User: The target is the cell fate regulator YmcA, and the starting design is a 77-residue minibinder.

Target: MDSLEQEAAVKTALDRLSELLEHNEVIQKYKALKQRVEQNKHLDELIEKIKQAQKDAVQFAHYGKPEAEREAIKEADRLTEEFNQHPLVLAYRTQLVEANDLVHHLTDLIQRKVNEGLEGESVHASKD

Starting design: MKRPPEEFLLGDFRVRPLYSDPEEDILEYEVTNLKTGKIYYMRIEKGEVSVDDPDIDPDDRVFMLRIYLTLMLKGVL

A model of the two together, with the target as the first chain:
Amino acid sequence: MDSLEQEAAVKTALDRLSELLEHNEVIQKYKALKQRVEQNKHLDELIEKIKQAQKDAVQFAHYGKPEAEREAIKEADRLTEEFNQHPLVLAYRTQLVEANDLVHHLTDLIQRKVNEGLEGESVHASKD
Amino acid sequence: MKRPPEEFLLGDFRVRPLYSDPEEDILEYEVTNLKTGKIYYMRIEKGEVSVDDPDIDPDDRVFMLRIYLTLMLKGVL
Repeated sequence: MDSLEQEAAVKTALDRLSELLEHNEVIQKYKALKQRVEQNKHLDELIEKIKQAQKDAVQFAHYGKPEAEREAIKEADRLTEEFNQHPLVLAYRTQLVEANDLVHHLTDLIQRKVNEGLEGESVHASKD
Repeated sequence: MKRPPEEFLLGDFRVRPLYSDPEEDILEYEVTNLKTGKIYYMRIEKGEVSVDDPDIDPDDRVFMLRIYLTLMLKGVL
């Protein structure tokens, strides 16, 4: 099978995947929750505070302040737990699991169809 | 004979080989989404793709299929 035929099979598989996902309710619910998480100002503030605490810890370690470093690490951990336990984050992660299971199934299905198509094309081309 | 795995770019992803065992038909890759900084570990064992990350973005999982198909075109699989 030449590279043009393989490229066409890959494109067809990707187009098929896009069709299967376009109106899927599990995927659309995932995207809605993801958007709500991304638009939540409190969660954004938590992320920025976590980043700052981690940055502070690196700075304190650099300037030989291990007690301050330890406190910055503890603060980063506390904020991370608050983020992870936020009801919206929990709902998002639950839906993420369902969405990933569906996408995994669909990509396996598409992969098998591509392998079958390439196998069939190879046999046909050999008999030429 | 399968071609050796090599590092390559596909879209916004960097695909870097970590491990190869041709006798057991195992390949492992570090896959980085360069746009987001997310790093995934993709394993292909006997043609079966797995990613060991419960937080994988479904759009990034779709890209794992693109990586698999690209590896087929490169003759690695």

How does the binder sit?

Model: All the structures and outcomes here come from computation, not measurement. The binder lays a helix against the target's helices. At its start, binder Pro58 rests on target Tyr30, Leu96 and Ala99, and binder Arg61 hydrogen-bonds to target Asn100. Binder Val62, Leu65, Arg66, Tyr68, Leu69 and Leu73 continue along a surface that includes target Val10, Leu14, Leu17, Ile110, Gln111 and Val114. The binder's loops add polar contacts through Gly47, Ile56 and Asp57. This design is the current lead, and each trial builds on the lead until a variant replaces it.

User: What does Pro58Thr do?

Model: It gives a predicted loss. Proline's ring sits against target Tyr30, Leu96 and Ala99, whereas the threonine variant cannot be placed reliably. Proline suits the start of a helix and offers a compact nonpolar surface, and either property may matter.

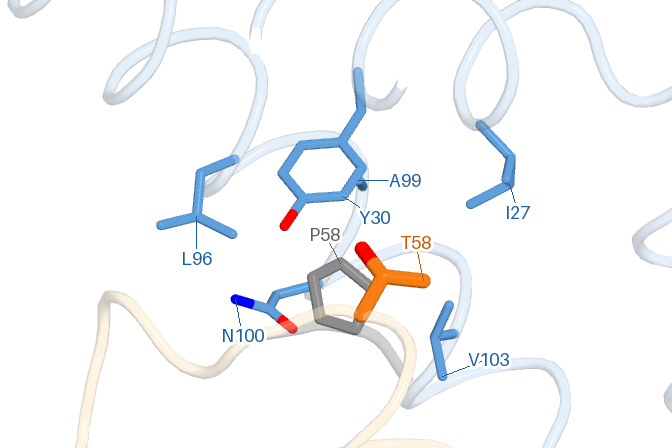
Pro58Thr is overlaid on the earlier pose, with the old side chain gray, the new one orange, and target residues including Tyr30, Leu96 and Ala99 blue. The close-ups each come from a single predicted structure, whose polar contacts are dashed; the text follows the consensus of the predictions, so the two can differ.

User: And Gly47Asn + Arg61Asp?

Model: The pair is predicted to destabilize the complex. In the lead, Gly47's backbone hydrogen-bonds to target Gln111, while Arg61 bonds to target Asn100 and lies along Val103 and His104. Aspartate may be too short to do that, but the variant's position is uncertain and either swap could be responsible.

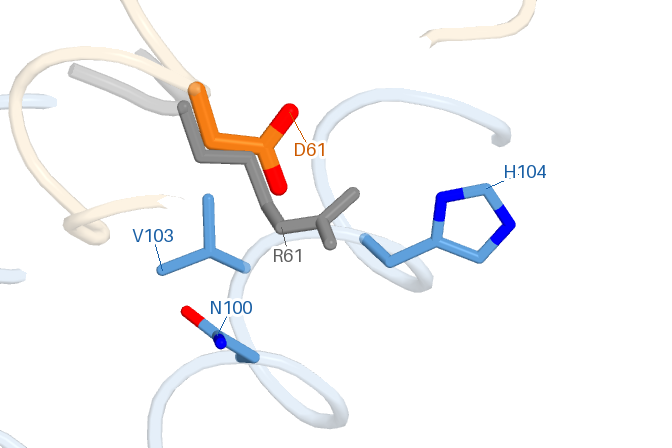
Arg61Asp is shown beside target Asn100, Val103 and His104.

User: How does Arg66Ile fare?

Model: The result is a predicted loss. Arg66 leans on target Leu14, and no dependable arrangement emerges with isoleucine. Arginine's flexible carbon chain may reach that leucine more easily than a short, branched side chain can.

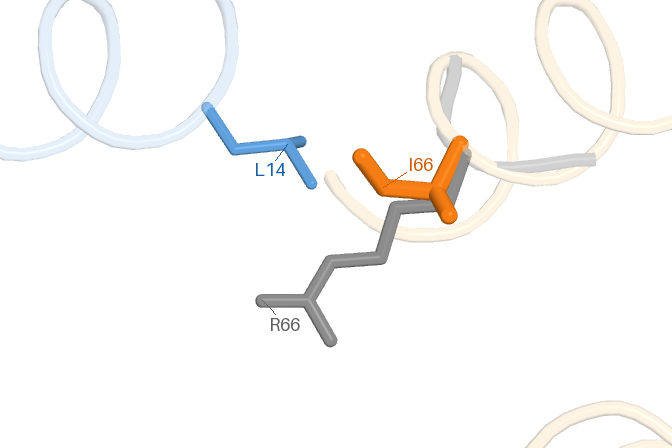
Arg66Ile is overlaid on the earlier pose beside target Leu14.

User: What about Leu65Met?

Model: This swap is predicted to destabilize the complex. Leu65 nestles against target Thr107, Ile110 and Gln111, while methionine's contacts are unresolved. Both residues are hydrophobic, which suggests that leucine's shape matters too.

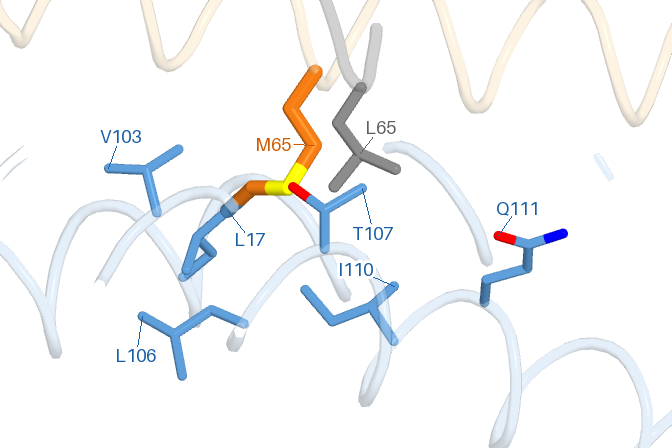
Leu65Met appears among target residues including Thr107, Ile110 and Gln111.

User: What happens with Tyr68Glu?

Model: A loss is predicted. Tyr68 rests against target Gln111, and the glutamate variant has no trustworthy placement. A charged carboxylate is probably a poor substitute for a broad ring here.

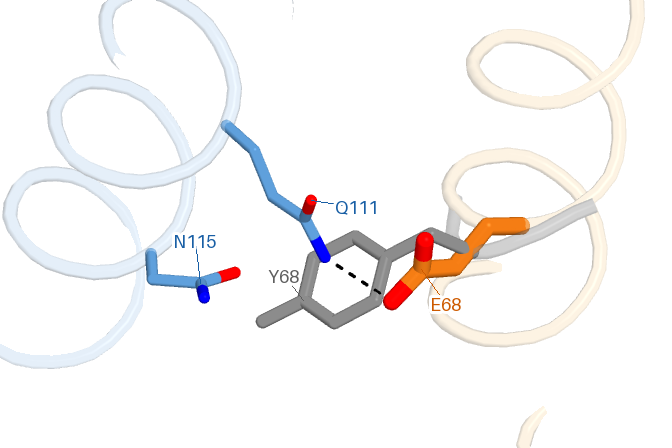
Tyr68Glu is shown with target Gln111 and Asn115.

User: And Asp57His, in the loop before the helix?

Model: It comes out as a predicted loss. Asp57 hydrogen-bonds to target Tyr30 and forms a salt bridge with target Lys34. How the variant sits is unclear, but histidine lacks the negative charge that pairs with lysine, a plausible cause.

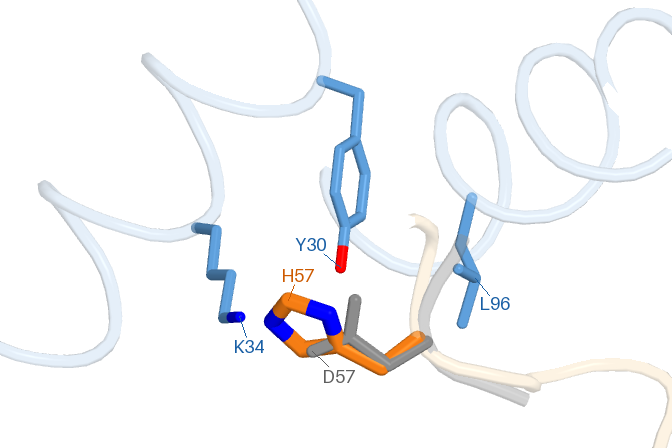
Asp57His is overlaid on the earlier pose near target Tyr30, Lys34 and Leu96.

User: What does Pro58Tyr + Met72His give?

Model: Together they are predicted to destabilize the complex. Pro58 fits against target Tyr30, Leu96 and Ala99, while Met72 only grazes target Asn115 and Leu118. Tyrosine may be too bulky for proline's place, though without a reliable structure or separate trials the cause stays open.

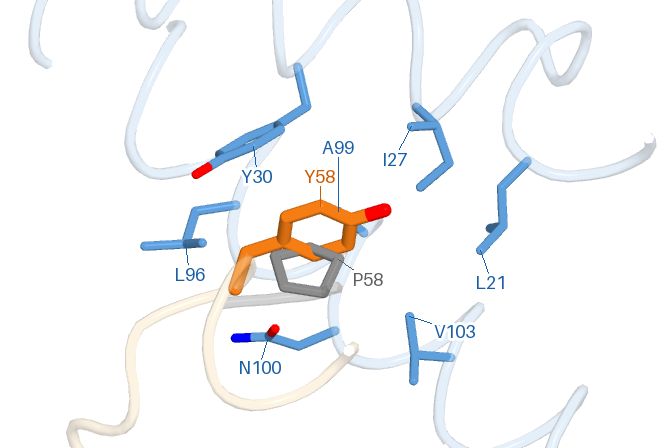
Pro58Tyr appears with target residues including Tyr30, Leu96 and Ala99.

User: How about Tyr68Trp + Met72Arg?

Model: This is a predicted gain, and it becomes the current lead. Trp68 keeps tyrosine's contact with target Gln111 and extends to Val114 and Asn115. Arg72 hydrogen-bonds to target Asn115, which methionine only brushed. A larger ring and a long hydrogen-bond donor both seem suited to this partly polar patch, but their contributions cannot be separated.

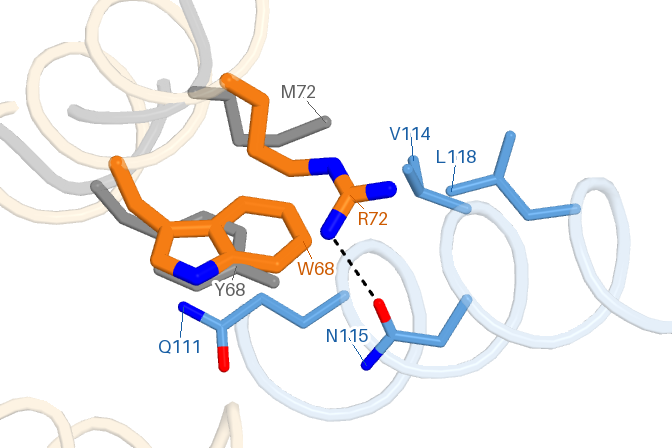
Tyr68Trp + Met72Arg is shown against target Gln111, Val114, Asn115 and Leu118.

User: On that lead, what does Arg61Trp do?

Model: It brings a predicted loss. Tryptophan still covers target Val103 and His104, and it contacts and hydrogen-bonds to target Thr107, but the bond to Asn100 disappears. Binder Leu65 also loses target Leu14, and binder Leu73 loses target Gln6. The bulky ring may shift the helix enough to outweigh its new contacts.

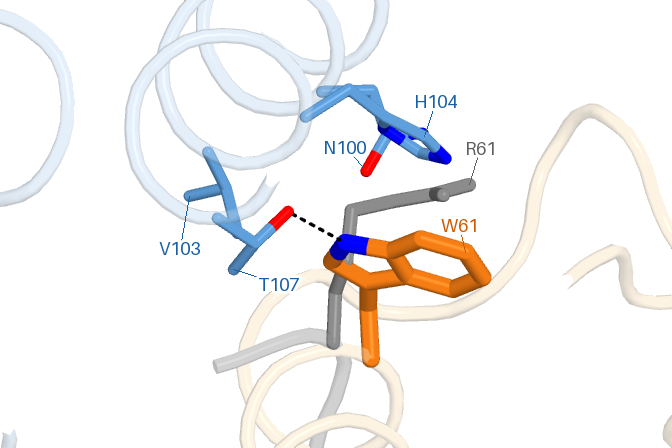
Arg61Trp appears beside target Asn100, Val103, His104 and Thr107.

User: And Asp57Phe + Leu65Thr?

Model: These swaps are predicted to destabilize the complex. Phe57 touches target Lys34 but cannot replace aspartate's salt bridge. Leu65 reaches target Leu14, Thr107, Ile110 and Gln111 in this lead, while threonine keeps only Thr107. Lost charge pairing and lost hydrophobic packing could both contribute.

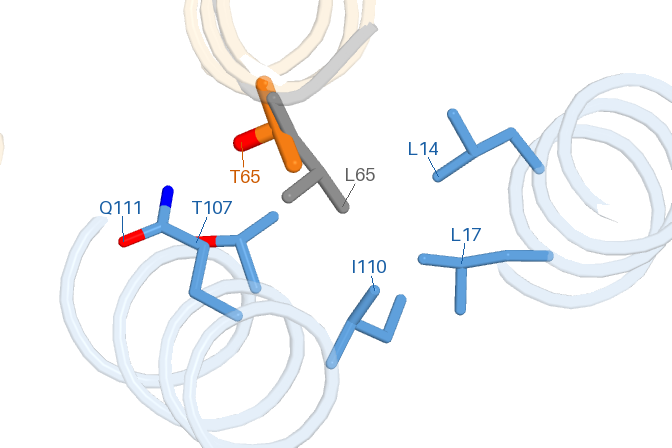
Leu65Thr is shown with target Leu14, Leu17, Thr107, Ile110 and Gln111.

User: What comes of Arg61Asp + Leu73Ala?

Model: A large predicted loss follows. The lead uses Arg61 against target Asn100, Val103 and His104, and Leu73 against target Gln6 and Val10. The variant finds no convincing position, perhaps because shortening both side chains removes support near both ends of the helix.

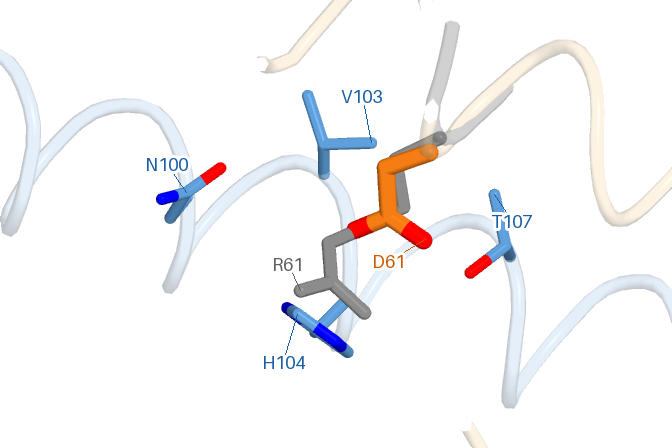
Arg61Asp appears near target Asn100, Val103, His104 and Thr107.

User: What about Ile56Phe + Leu69Gly?

Model: That combination is predicted to destabilize the complex severely. Ile56 bonds to target Asn100 through its backbone, and Leu69 sits among target Val10, Leu14 and Val114. The new contacts cannot be read reliably. Glycine removes a hydrophobic side chain and tends to loosen helices, so it is a reasonable suspect, although phenylalanine may also play a part.

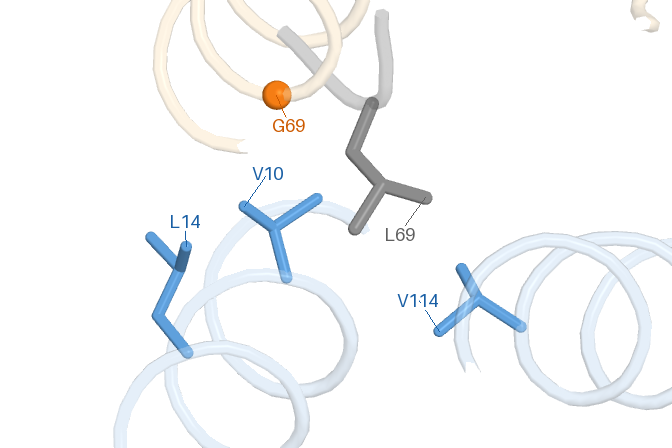
Leu69Gly is shown with target Val10, Leu14 and Val114.

User: How does Val62Leu compare?

Model: It is predicted to stabilize the complex and joins the current lead. In the preceding lead, Val62 only skims target Ser18, Leu21, Val103 and Thr107, whereas leucine settles against Ser18. As the only swap, it earns the credit, probably because its extra length closes a gap.

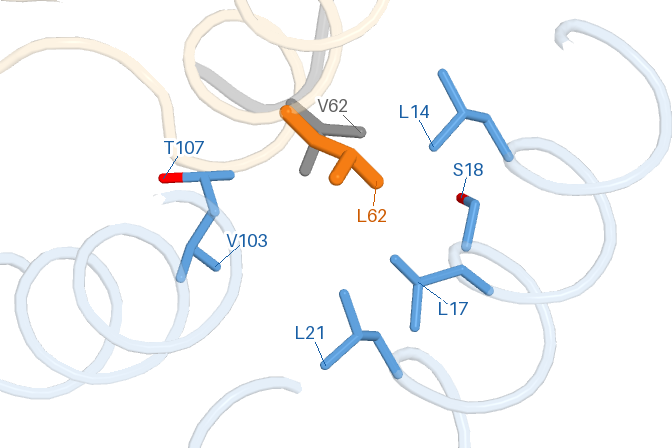
Val62Leu appears among target residues including Leu17, Ser18 and Leu21.

User: And Ile56Gln + Arg61Leu?

Model: The predicted loss is large. Position 56 still hydrogen-bonds to target Asn100. Leu61 touches target Asn100 and His104, but gives up the hydrogen bonds that arginine makes to them in this lead, along with the Val103 contact. Binder Val49 also leaves target Gln111. This fits a need for arginine's polar tip, though the trial does not isolate it.

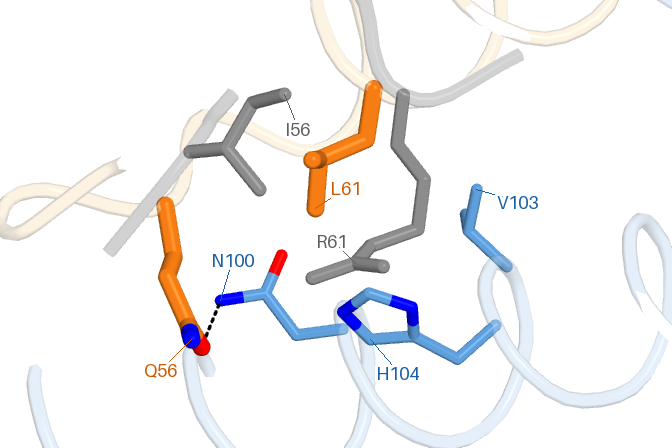
Ile56Gln + Arg61Leu is shown beside target Asn100, Val103 and His104.

User: What does Leu65Val + Arg66Phe do?

Model: It is predicted to destabilize the complex greatly. Val65 retains target Thr107 and Ile110 but loses Gln111. Phe66 keeps target Leu14 and trades Lys11 for Val10 and Ala13, while binder Leu62 picks up target Leu17. These contacts do not readily explain so large a drop, but other replacements at both positions also fare poorly.

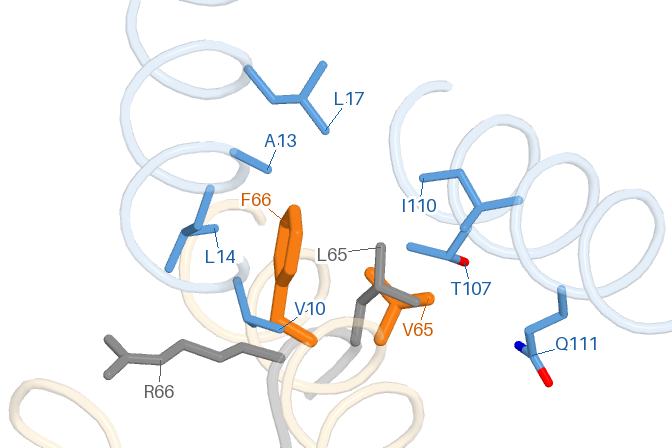
Leu65Val + Arg66Phe appears with target residues including Val10, Leu14, Thr107 and Ile110.

User: What about Leu9Glu?

Model: The prediction is essentially unchanged, so the current lead stays. Position 9 lies on the binder's first strand, where neither residue makes lasting contact with the target. A salt bridge appears between binder Lys74 and target Glu7, without any clear overall benefit.

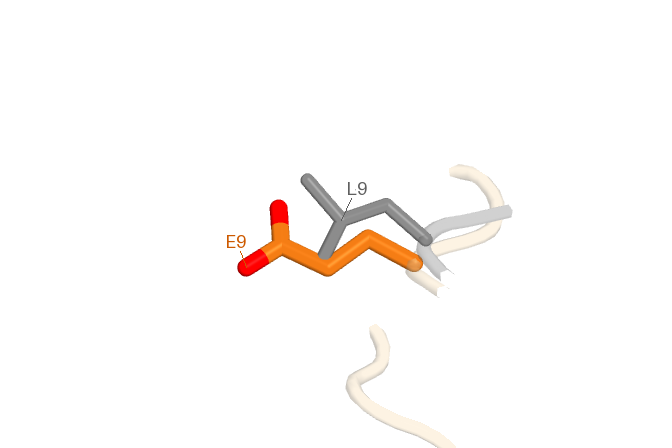
Leu9Glu is shown with no target residue near enough to draw.

User: How does Val49Ala + Lys74Arg fare?

Model: The pair yields a predicted gain and is carried into the current lead. On a binder strand, Val49's packing against target Gln111 gives way to a backbone hydrogen bond from Ala49. Arg74 lies against target Glu7 and forms a salt bridge, where lysine made only glancing contact. Binder Leu65 loses target Gln111, but the new polar contacts may outweigh that. Neither swap can be credited alone.

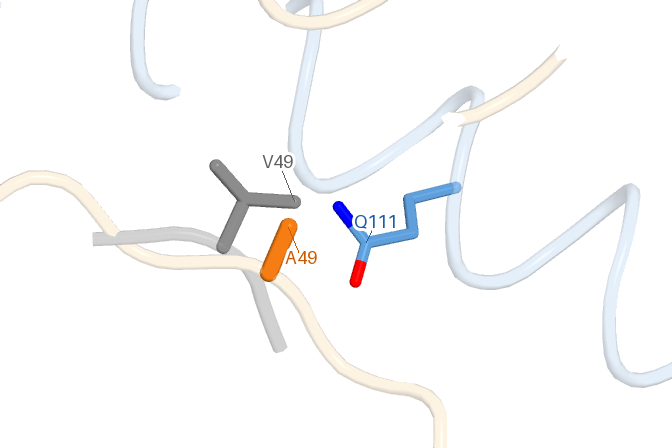
Val49Ala appears next to target Gln111.

User: And Glu48Phe + Leu73Glu?

Model: These give a predicted loss. Phe48 lies against target Asp108, Gln111 and Arg112, where glutamate hardly reached the surface. Leu73 contacts target Gln6 and Glu7, whereas Glu73 forms a salt bridge with target Lys11 but puts its negative charge beside Glu7.

Elsewhere, binder Gly47, Leu62 and Leu65 gain contacts with target Asn115, Leu21 and Leu14, respectively, while binder Arg66, Leu69 and Arg72 lose target Lys11, Val114 and Leu118. Repulsion and rearranged packing may outweigh the additions, though either swap could contribute.

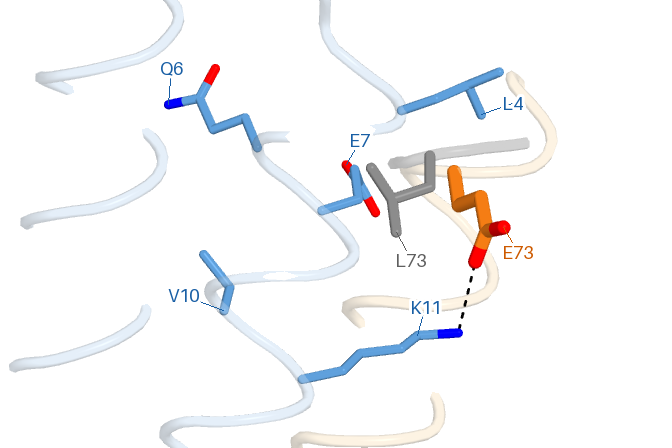
Leu73Glu is shown among target residues including Gln6, Glu7 and Lys11.

User: Which design is best overall?

Model: It is the one carrying Val49Ala + Val62Leu + Tyr68Trp + Met72Arg + Lys74Arg, a large predicted gain over the start with a confidently modelled interface.

Final design: MKRPPEEFLLGDFRVRPLYSDPEEDILEYEVTNLKTGKIYYMRIEKGEASVDDPDIDPDDRLFMLRIWLTLRLRGVL

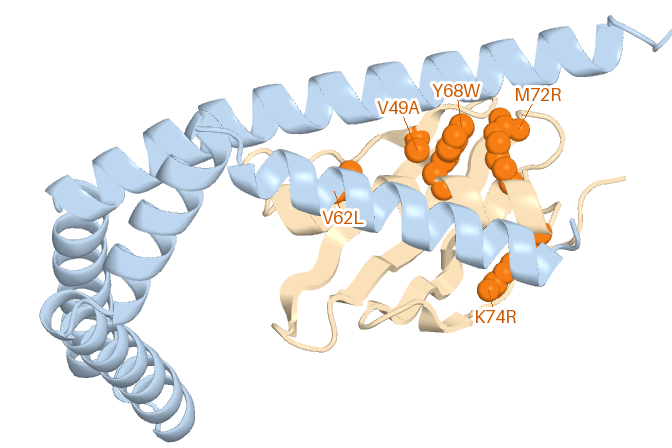
The whole final complex shows the target in pale blue and the binder in pale orange, with side chains that differ from the start as orange spheres.

User: What does this target want from a binder?

Model: The predictions favor a helix with a closely fitted hydrophobic face. That means compact Pro58 against target Tyr30, Leu96 and Ala99, Leu62 reaching target Ser18, Leu65 on target Thr107 and Ile110, Leu69 on target Val10 and Val114, and Leu73 by target Gln6 and Glu7.

Around that face, they favor a negative Asp57 for target Lys34, a long hydrogen-bonding Arg61 for target Asn100, and a flexible Arg66 along target Lys11 and Leu14. Broad, aromatic Trp68 with Arg72 suits the patch around target Asn115, while small Ala49 and positive Arg74 suit target Gln111 and Glu7, respectively. The evidence for those swaps comes in pairs.

The predictions argue against replacing binder Pro58, Arg61, Leu65 or Arg66, or removing Asp57's charge. More tentatively, they disfavor shrinking binder Leu69 or Leu73, or placing an acid beside target Glu7. A new local contact may not be worth having if it costs contacts elsewhere along the helix.